# Antibody Fv design against a Streptomyces immunity protein 35 domain

The target is an immunity protein 35 domain-containing protein from Streptomyces, possibly represented here by a single domain. The binding site combines a helix near its N-terminus with a neighboring strand and loops.

Target sequence: MSTSEHVDWQTTADALSALPVGARALVWVRRTDGRSREAVGWLLNAVVTAEGVMLLDGSSGVPLSLDPAGVHRLHVIRYR

Starting antibody Fv: VH: QVQLQQSGPGLVKPSGTLSLTCAVSGASWNVLARWSWVRQSPGRGLEWIGGILYNGSSRYSPSLKSRVTMSVDQPKNQFSLHLTSVTAADTAVYYCARLEFRTSYWGQGTLVTVSS VL: DIQLTQSPSSLSVSVGDRVTITCRASQAISNFFAWYQQKPGKAPKLLLYATDNRASGVPSRFSGSGSGTDFTLTISSLQPEDFATYYCQHTESSYFFGGGTKVEIK

Backbone model:
């Protein structure tokens, strides 16, 4: 298991894309609501495929609109 | 297969805005991909302009950042480039591209000439 | 800001020759490094990613190596279809390209 932290989606995308095909990671999107650093966030599954990185919402199995506004920190937690 | 089709005017007046659109087909919406614009002028080679993720997160080349915006139209599966305050130095072939770590897909290229 | 300097800028060679093109970064970088081939009137095509991995459908005569500041593309036995311009690219953060190397028939 390995982890990395990022301040924006661009560096997160770079880190995920560099993992080997077949790698699996959790992406923990920490957000702010203007009052608390831990108010609203997302936990996503990432699977690295030959065609790119697939993101899956842990609750729906499909990506939701991932608003880049309000992003505080992104954590990539590779578990496979 | 992922295919990229460019559209937009090939002639722009000096001080005007260069605007191009890239329509994407054959791509899975659940793939995190960076959609990029790259230009190539005679004698200058390839120049990355910027890239945008499907969620709208963008990054621009530092040399162009003050004049560049990009946007994504998720329902239409399109992304666009706007370059303001153009001069003759912006005359180039413009490509849209999906530049992934292991793959690349490119549009057909659009020659944009900045001329009065 | 990382700048990439390719050498040579052009190269005159014959079919069957071993070709080596180099790309030097202005400071040490990771192995997130790519090579592209471009023929006149066509969009670039990805050849190698992560320094030494061939993209899908790329012949085994194309290989890459390097680390730190110095990276190379090698074509072990040049074929007629390999006459083209080659670009290096740093694929971390801002995707800067090198200035290109034109490989021409002797």
């Amino acid at each position: 298991m390995s982890t990395s932290e990022h301040v924006d989606w661009q560096t997160t995308a770079d880190a995920l894309s560099a993992l080997p095909v077949g790698a699996r990671a959790l992406v923990w999107v920490r957000r702010t609501d203007g009052r608390s650093r831990e108010a609203v966030g997302w936990l996503l599954n990432a699977v690295v495929t030959a065609e790119g990185v697939m993101l899956l919402d842990g609750s729906s199995g499909v990506p939701l609109s991932l608003d880049p506004a309000g992003v505080h920190r992104l954590h990539v937690i590779r578990y496979r | 297969q992922v295919q990229l089709q460019q559209s937009g005017p090939g002639l722009v007046k000096p001080s005007g805005t260069l605007s191009l659109t890239c329509a994407v087909s054959g791509a899975s919406w659940n793939v995190l991909a960076r959609w990029s614009w790259v230009r190539q002028s005679p004698g200058r080679g390839l120049e990355w302009i910027g890239g945008i993720l499907y969620n709208g997160s963008s990054r621009y080349s530092p040399s162009l950042k003050s004049r560049v915006t990009m946007s994504v139209d998720q329902p239409k599966n399109q992304f666009s480039l706007h370059l303001t305050s153009v001069t003759a130095a912006d005359t180039a072939v413009y490509y849209c591209a999906r530049l992934e770590f292991r793959t690349s897909y490119w549009g057909q290229g659009t020659l944009v000439t900045v001329s009065s | 800001d990382i700048q990439l300097t390719q050498s040579p800028s052009s190269l005159s060679v014959s079919v069957g020759d071993r070709v080596t093109i180099t790309c030097r970064a202005s400071q040490a970088i990771s192995n997130f490094f790519a090579w592209y081939q471009q023929k006149p009137g066509k969009a670039p095509k990805l050849l190698l990613y992560a320094t030494d991995n061939r993209a899908s459908g790329v012949p085994s005569r194309f290989s890459g190596s390097g680390s730190g500041t110095d990276f190379t593309l090698t074509i072990s036995s040049l074929q007629p279809e390999d006459f083209a311009t080659y670009y290096c690219q740093h694929t971390e953060s801002s995707y800067f390209f090198g200035g290109g190397t034109k490989v021409e028939i002797k």

All structures and binding effects described here are computed predictions, and none is a laboratory measurement. Numbering runs sequentially along each chain, without an antibody numbering scheme. Each mutant is built on and compared with the best design so far, called the parent sequence.

## Heavy-chain L53W

With L53W, the modelled interface deteriorates sharply. In CDR-H2, heavy-chain Leu53 rests against Trp9, Gln10 and Ala13 of the target helix. Tryptophan yields no reliable binding pose, suggesting that its rigid double ring is too large for this spot.

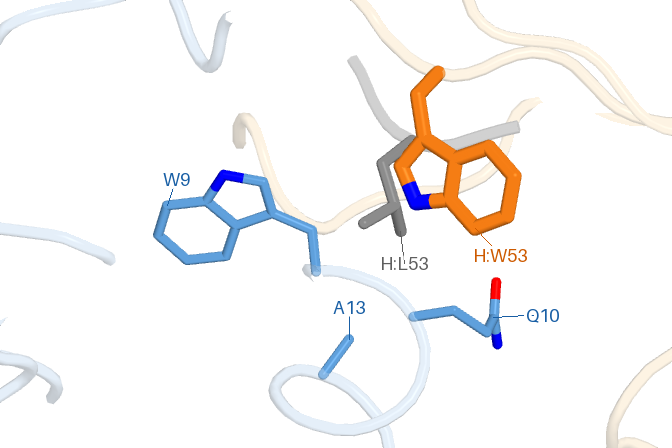
Heavy-chain L53W near target Trp9, Gln10 and Ala13, with the old side chain in gray, the new one in orange and target residues in blue. Only one of the repeated predictions is pictured each time, with dashes for its possible hydrogen bonds; some don't hold up in repeat predictions, and the text doesn't count them.

## Heavy-chain S57R

S57R is far less likely to bind, by the model. Heavy-chain Ser57, also in CDR-H2, hydrogen bonds to target Gln10 through its backbone and lies against target Pro68. The arginine mutant cannot be placed with confidence, perhaps because a long side chain prevents this close approach.

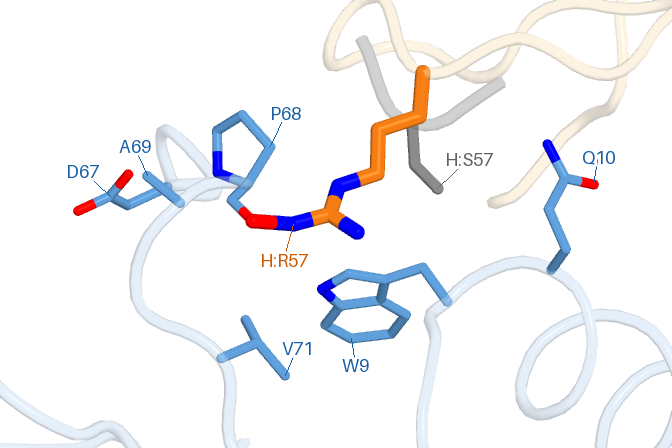
Heavy-chain S57R with target Trp9, Gln10, Pro68 and nearby residues.

## Light-chain F32A

F32A comes out about level in the prediction and is not kept. Light-chain Phe32 in CDR-L1 touches target Ala18. Alanine gives up that contact, while light-chain Glu92 settles against target Asp14. The phenyl ring appears to be dispensable.

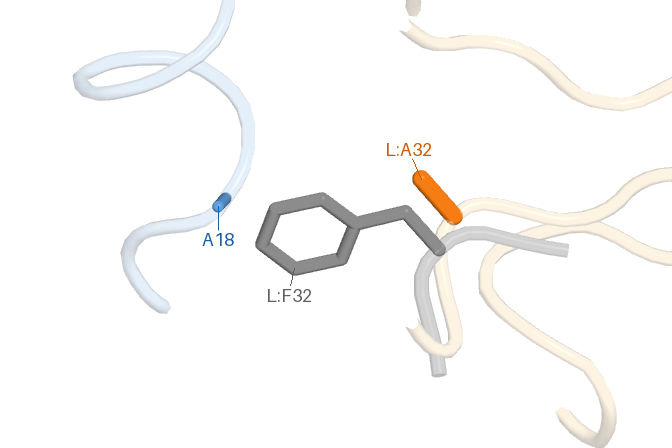
Light-chain F32A beside target Ala18.

## Heavy-chain I52V

The modelled interface is essentially unchanged by I52V, so the parent sequence stays. Neither side chain at this CDR-H2 position makes lasting contact with the target. A salt bridge from heavy-chain Arg59 to target Asp8 disappears at no evident cost.

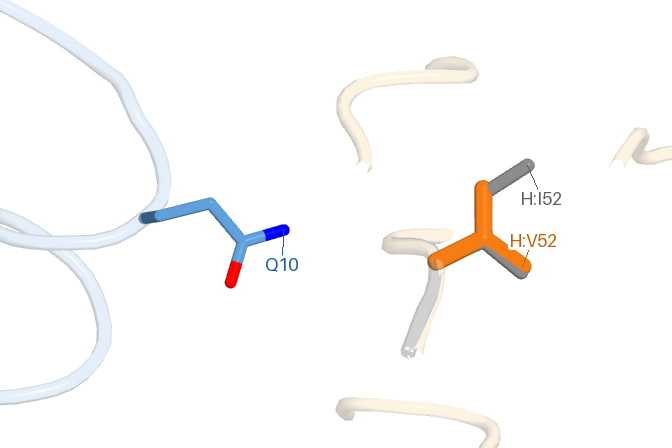
Heavy-chain I52V and target Gln10.

## Heavy-chain N55I

N55I improves the modelled interface and becomes the parent sequence. Heavy-chain Asn55 in CDR-H2 touches target Leu66, whereas isoleucine reaches both Leu66 and the target's Trp9. A branched hydrocarbon probably suits these nonpolar neighbors better than an amide, which must shed water to sit against them.

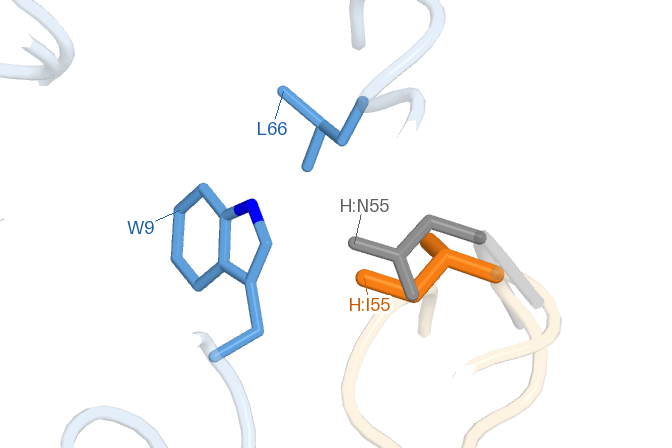
Heavy-chain N55I with target Trp9 and Leu66.

## Heavy-chain F101K

F101K comes out ahead in the prediction and is carried forward. Heavy-chain Phe101 in CDR-H3 lies on target Ser17 and Ala18. Lysine retains that packing and adds a hydrogen bond to Ser17, so a flexible chain with a polar tip seems to suit this end of the helix. Elsewhere, heavy-chain Thr103 meets target Glu51, and light-chain Tyr95 loses its hydrogen bond to target Asp14.

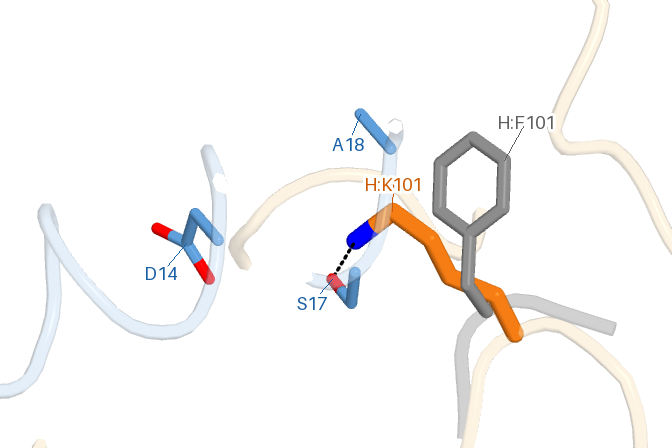
Heavy-chain F101K with target Asp14, Ser17 and Ala18.

## Heavy-chain R34S/K101F with light-chain R54L

The R34S/K101F/R54L mutant is less likely to bind, by the model, and is dropped. Heavy-chain Arg34 in CDR-H1 hydrogen bonds to target Gln10 and forms a salt bridge with target Asp14, and serine does neither. Restoring heavy-chain Phe101 removes the hydrogen bond to target Ser17. Light-chain position 54, in CDR-L2, has no stable target contact either way. The lost polar contacts are plausible causes, but the three effects cannot be separated.

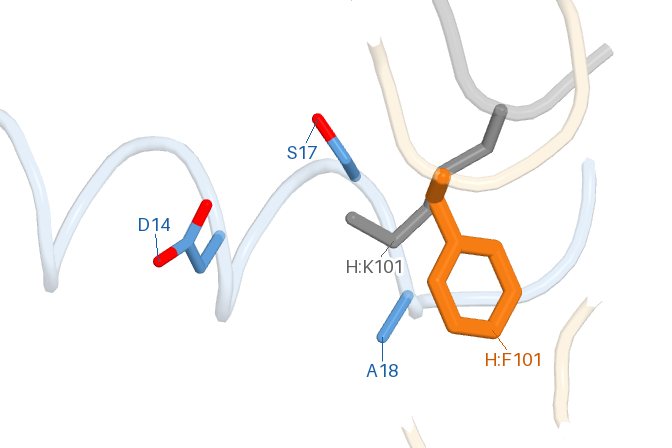
The heavy-chain K101F swap with target Asp14, Ser17 and Ala18.

## Light-chain S93G

S93G makes no appreciable difference to predicted binding and is not adopted. Light-chain Ser93 in CDR-L3 only grazes target Asp14. Glycine forms a backbone hydrogen bond to it, and heavy-chain Lys101 gains a salt bridge to the same residue. Extra polar contacts need not bring a net gain, possibly because they replace bonds to water.

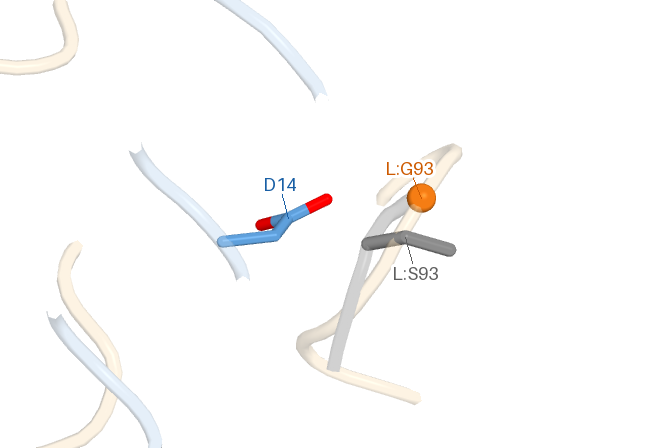
Light-chain S93G beside target Asp14.

## Heavy-chain L32V/R34L/L53F

L32V/R34L/L53F falls far behind in the prediction. Heavy-chain Leu32 in CDR-H1 nestles against target Trp9, Val53 and Leu55; the shorter valine holds the latter two but trades Trp9 for Ala13. Heavy-chain Phe53 also loses Trp9, and heavy-chain Leu34 replaces none of arginine's polar contacts. The antibody shifts, breaking the salt bridge between heavy-chain Arg59 and target Asp14. Poorer packing around Trp9 may contribute, though no single swap can be blamed.

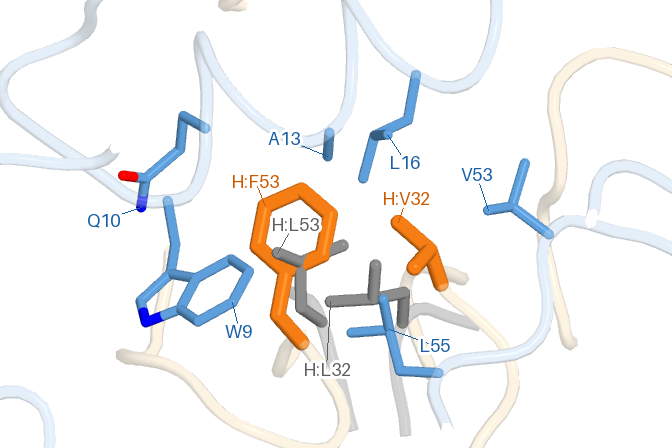
Heavy-chain L32V/L53F with target Trp9, Gln10, Ala13, Leu16, Val53 and Leu55.

## Light-chain E92Q

Predicted binding holds steady with E92Q, and the parent sequence is retained. Both glutamate and glutamine at this CDR-L3 position merely brush target Asp14. Removing a negative charge near an aspartate might be expected to help, and light-chain Ser93 does gain hydrogen bonds to it, but no benefit shows.

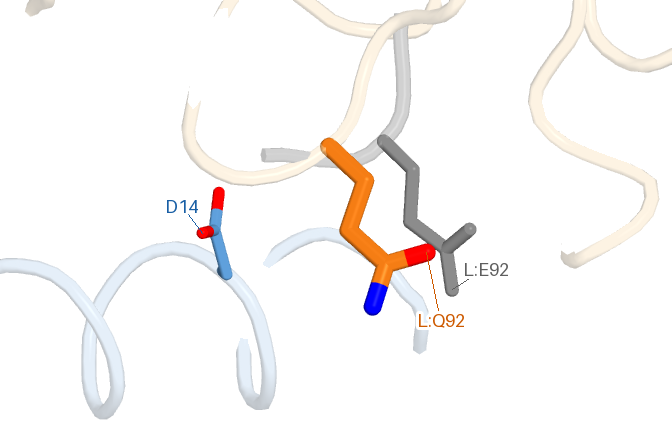
Light-chain E92Q beside target Asp14.

## Heavy-chain R34W

The modelled interface improves with R34W, which joins the parent sequence. Arginine's hydrogen bond to target Gln10 and salt bridge to target Asp14 give way to tryptophan packing on Gln10. Nearby, heavy-chain Asn30 and Leu32 form backbone hydrogen bonds with target Leu55 and Val53, respectively, although some side-chain packing is lost. The broad ring may seat CDR-H1 better against the target strand, outweighing the missing salt bridge.

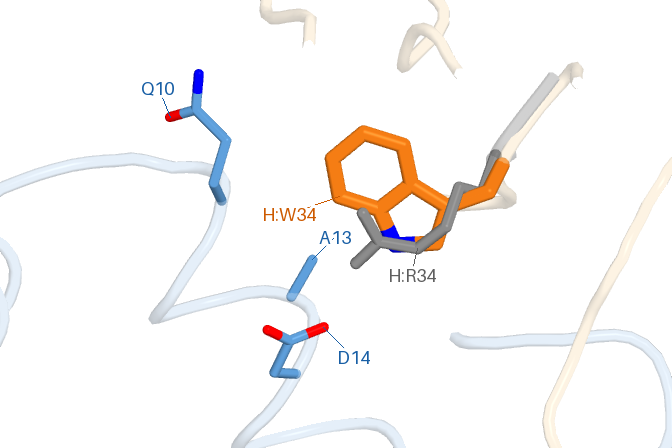
Heavy-chain R34W with target Gln10, Ala13 and Asp14.

## Heavy-chain S57Q

S57Q comes out behind in the prediction and is discarded. Heavy-chain Ser57 now lies against target Gln10, but glutamine contacts target Trp9 instead. The backbone hydrogen bond from heavy-chain Ser58 to Gln10 is lost, as is the bond from heavy-chain Lys101 to target Ser17. Together with S57R, this suggests that position 57 needs to stay small.

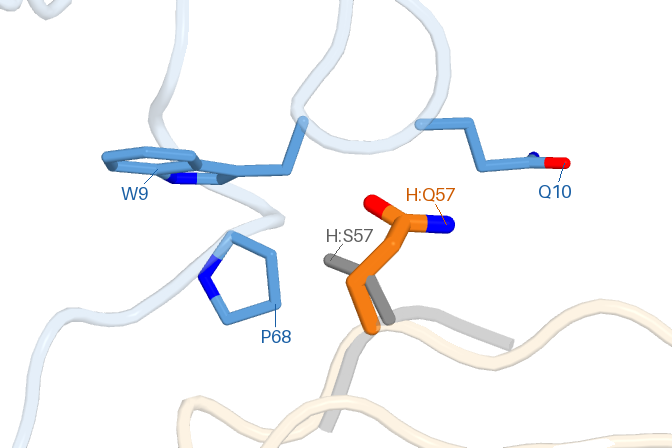
Heavy-chain S57Q with target Trp9, Gln10 and Pro68.

## Heavy-chain W29I/E100G with light-chain F32Y

W29I/E100G/F32Y is more likely to bind, by the model, and all three swaps enter the parent sequence. Light-chain Tyr32 keeps the packing on target Ala18 and adds a hydrogen bond to its backbone, something phenylalanine's side chain cannot do. Heavy-chain position 29 in CDR-H1 has no persistent target contact before or after, and heavy-chain Gly100 in CDR-H3 removes a glutamate that skims target Ser17 and Glu51.

Heavy-chain Trp34 now hydrogen bonds to target Asp14, heavy-chain Asn30 trades its bond to target Leu55 for packing on target Leu64, and heavy-chain Lys101 loses its bond to Ser17. The new hydrogen bonds or reduced repulsion near Glu51 could explain the gain, but none of the swaps is tested alone.

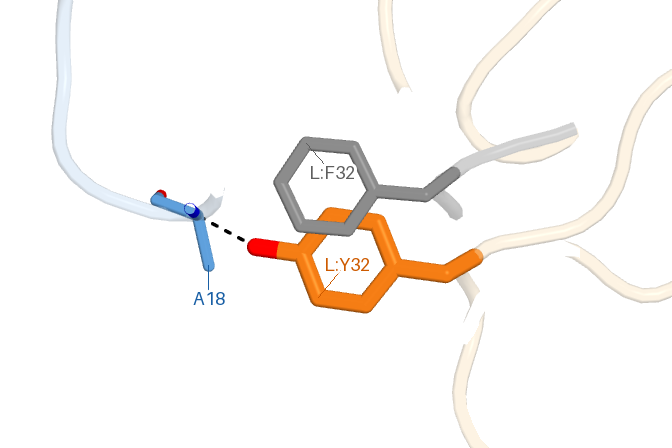
The light-chain F32Y swap beside target Ala18.

## Heavy-chain R59W

R59W causes a large deterioration in the modelled interface. Heavy-chain Arg59 in CDR-H2 lies along target Gln10 and forms a salt bridge with target Asp14. Tryptophan keeps only the packing, and heavy-chain Asn30, Tyr54 and Ser57 lose contacts with target Leu64, Pro63 and Gln10, respectively. A new salt bridge from heavy-chain Lys101 to Asp14 does not compensate. Both the missing charge and the added bulk probably matter.

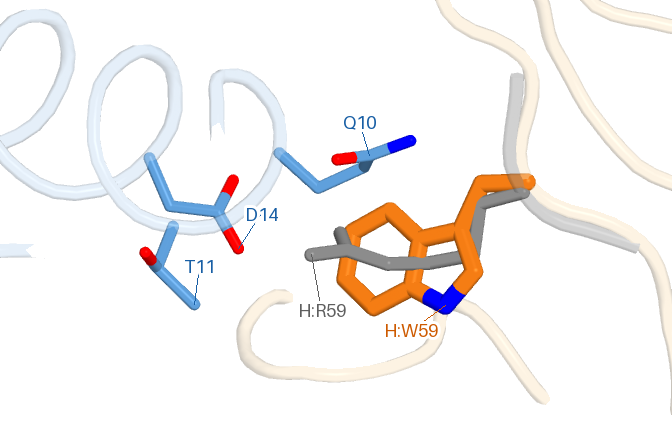
Heavy-chain R59W with target Gln10, Thr11 and Asp14.

## Heavy-chain R59E

By the model, R59E is less likely to bind, so heavy-chain Arg59 stays. Glutamate hardly reaches target Gln10 and cannot form a salt bridge with target Asp14, which instead gains hydrogen bonds from light-chain Ser93. Charge reversal costs less than tryptophan does, perhaps because the surrounding contacts survive.

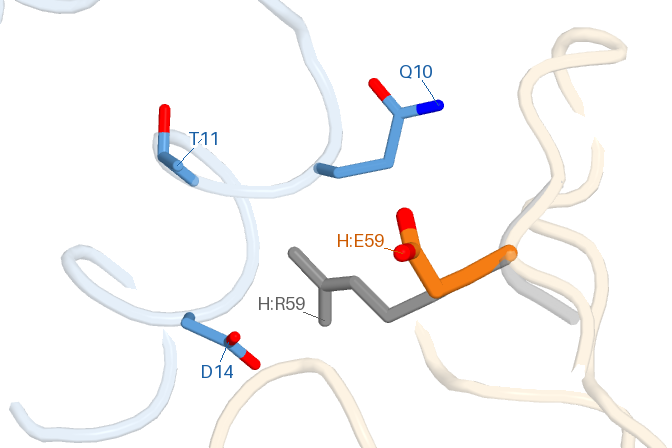
Heavy-chain R59E with target Gln10, Thr11 and Asp14.

## Heavy-chain L53E

The prediction puts L53E far behind the parent sequence. Heavy-chain Leu53 now rests on target Trp9 and Ala13, and glutamate abandons both to hydrogen bond with target Gln10. The pose moves, breaking the bonds from heavy-chain Trp34 to target Asp14 and from heavy-chain Tyr54 to target Pro63. A carboxylate appears poorly suited to this nonpolar patch.

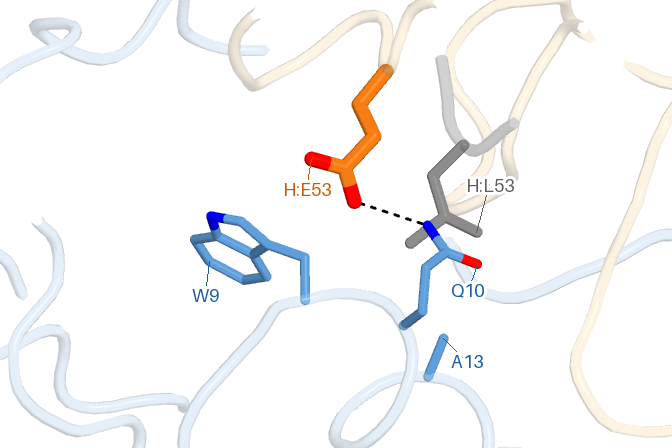
Heavy-chain L53E with target Trp9, Gln10 and Ala13.

## Heavy-chain W34F

With W34F the modelled interface deteriorates, and tryptophan is retained. Phenylalanine touches target Gln10, Ala13 and Asp14 but lacks the ring NH that lets heavy-chain Trp34 hydrogen bond to Asp14. Heavy-chain Arg98 also loses its packing and salt bridge with target Glu51. Tryptophan's advantage probably combines shape with hydrogen bonding, since it helped even before that bond appeared.

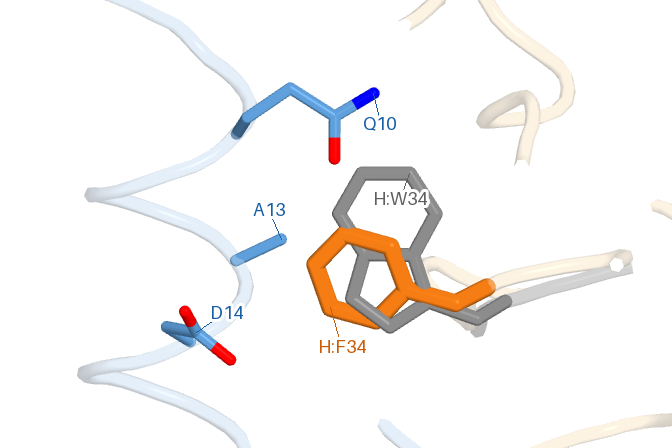
Heavy-chain W34F with target Gln10, Ala13 and Asp14.

## Heavy-chain L53Y

L53Y is much less likely to bind, by the model, and is not kept. Where heavy-chain Leu53 fits against target Trp9 and Ala13, tyrosine leaves no dependable pose to inspect. As with tryptophan, a large rigid ring probably cannot be accommodated.

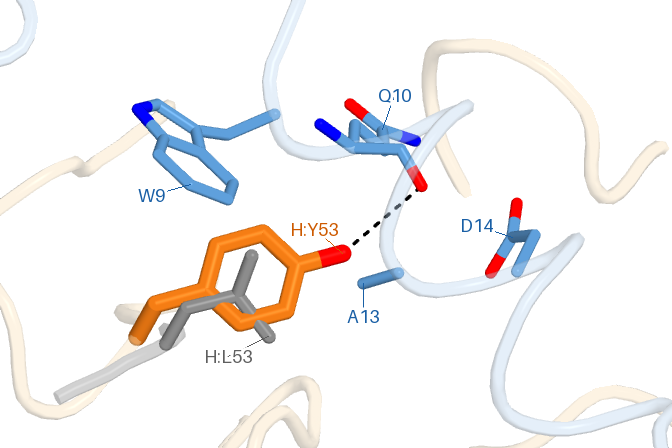
Heavy-chain L53Y with target Trp9, Gln10, Ala13 and Asp14.

## The resulting design

The best design carries heavy-chain W29I/R34W/N55I/E100G/F101K and light-chain F32Y. It comes out far ahead of the starting antibody in the prediction, and its interface is modelled with confidence.

Final sequence: VH: QVQLQQSGPGLVKPSGTLSLTCAVSGASINVLAWWSWVRQSPGRGLEWIGGILYIGSSRYSPSLKSRVTMSVDQPKNQFSLHLTSVTAADTAVYYCARLGKRTSYWGQGTLVTVSS VL: DIQLTQSPSSLSVSVGDRVTITCRASQAISNYFAWYQQKPGKAPKLLLYATDNRASGVPSRFSGSGSGTDFTLTISSLQPEDFATYYCQHTESSYFFGGGTKVEIK

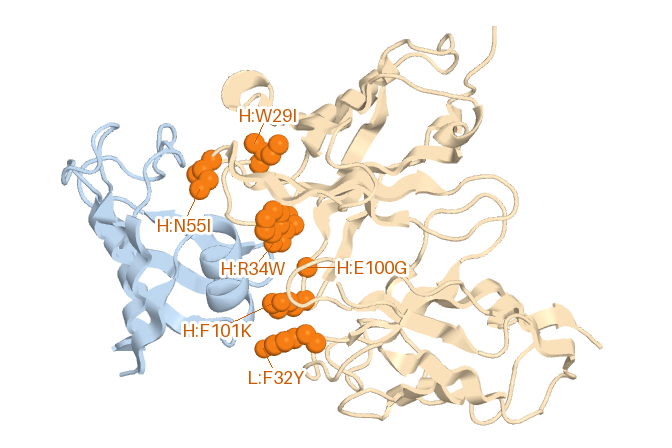
The whole final complex, with the target in pale blue, the antibody in pale orange and side chains that differ from the start as orange spheres.

## What the target wants from a binder

The predictions favor aliphatic side chains around target Trp9. Heavy-chain Leu53 covers Trp9 and Ala13, Ile55 bridges Trp9 and target Leu66, and Leu32 extends the packing to the target strand while pairing with the backbone of target Val53.

Around target Gln10 and Asp14, the model prefers residues that both pack and make polar bonds: tryptophan at heavy-chain 34 and arginine at heavy-chain 59, with a small serine at heavy-chain 57. Near target Ser17 and Ala18, it favors lysine at heavy-chain 101. Light-chain Tyr32 fits there too, though its own contribution is unresolved. Heavy-chain Arg98 and Tyr105 engage target Glu51, and heavy-chain Arg102 bonds to the target backbone from Ser17 to Leu19, but none of these three is varied.

The swaps to avoid, according to the predictions, are large rings or a negative charge at heavy-chain 53, long side chains at 57, tryptophan or glutamate at 59, and phenylalanine in place of Trp34. Extra hydrogen bonds from light-chain CDR-L3 to target Asp14 bring no predicted gain.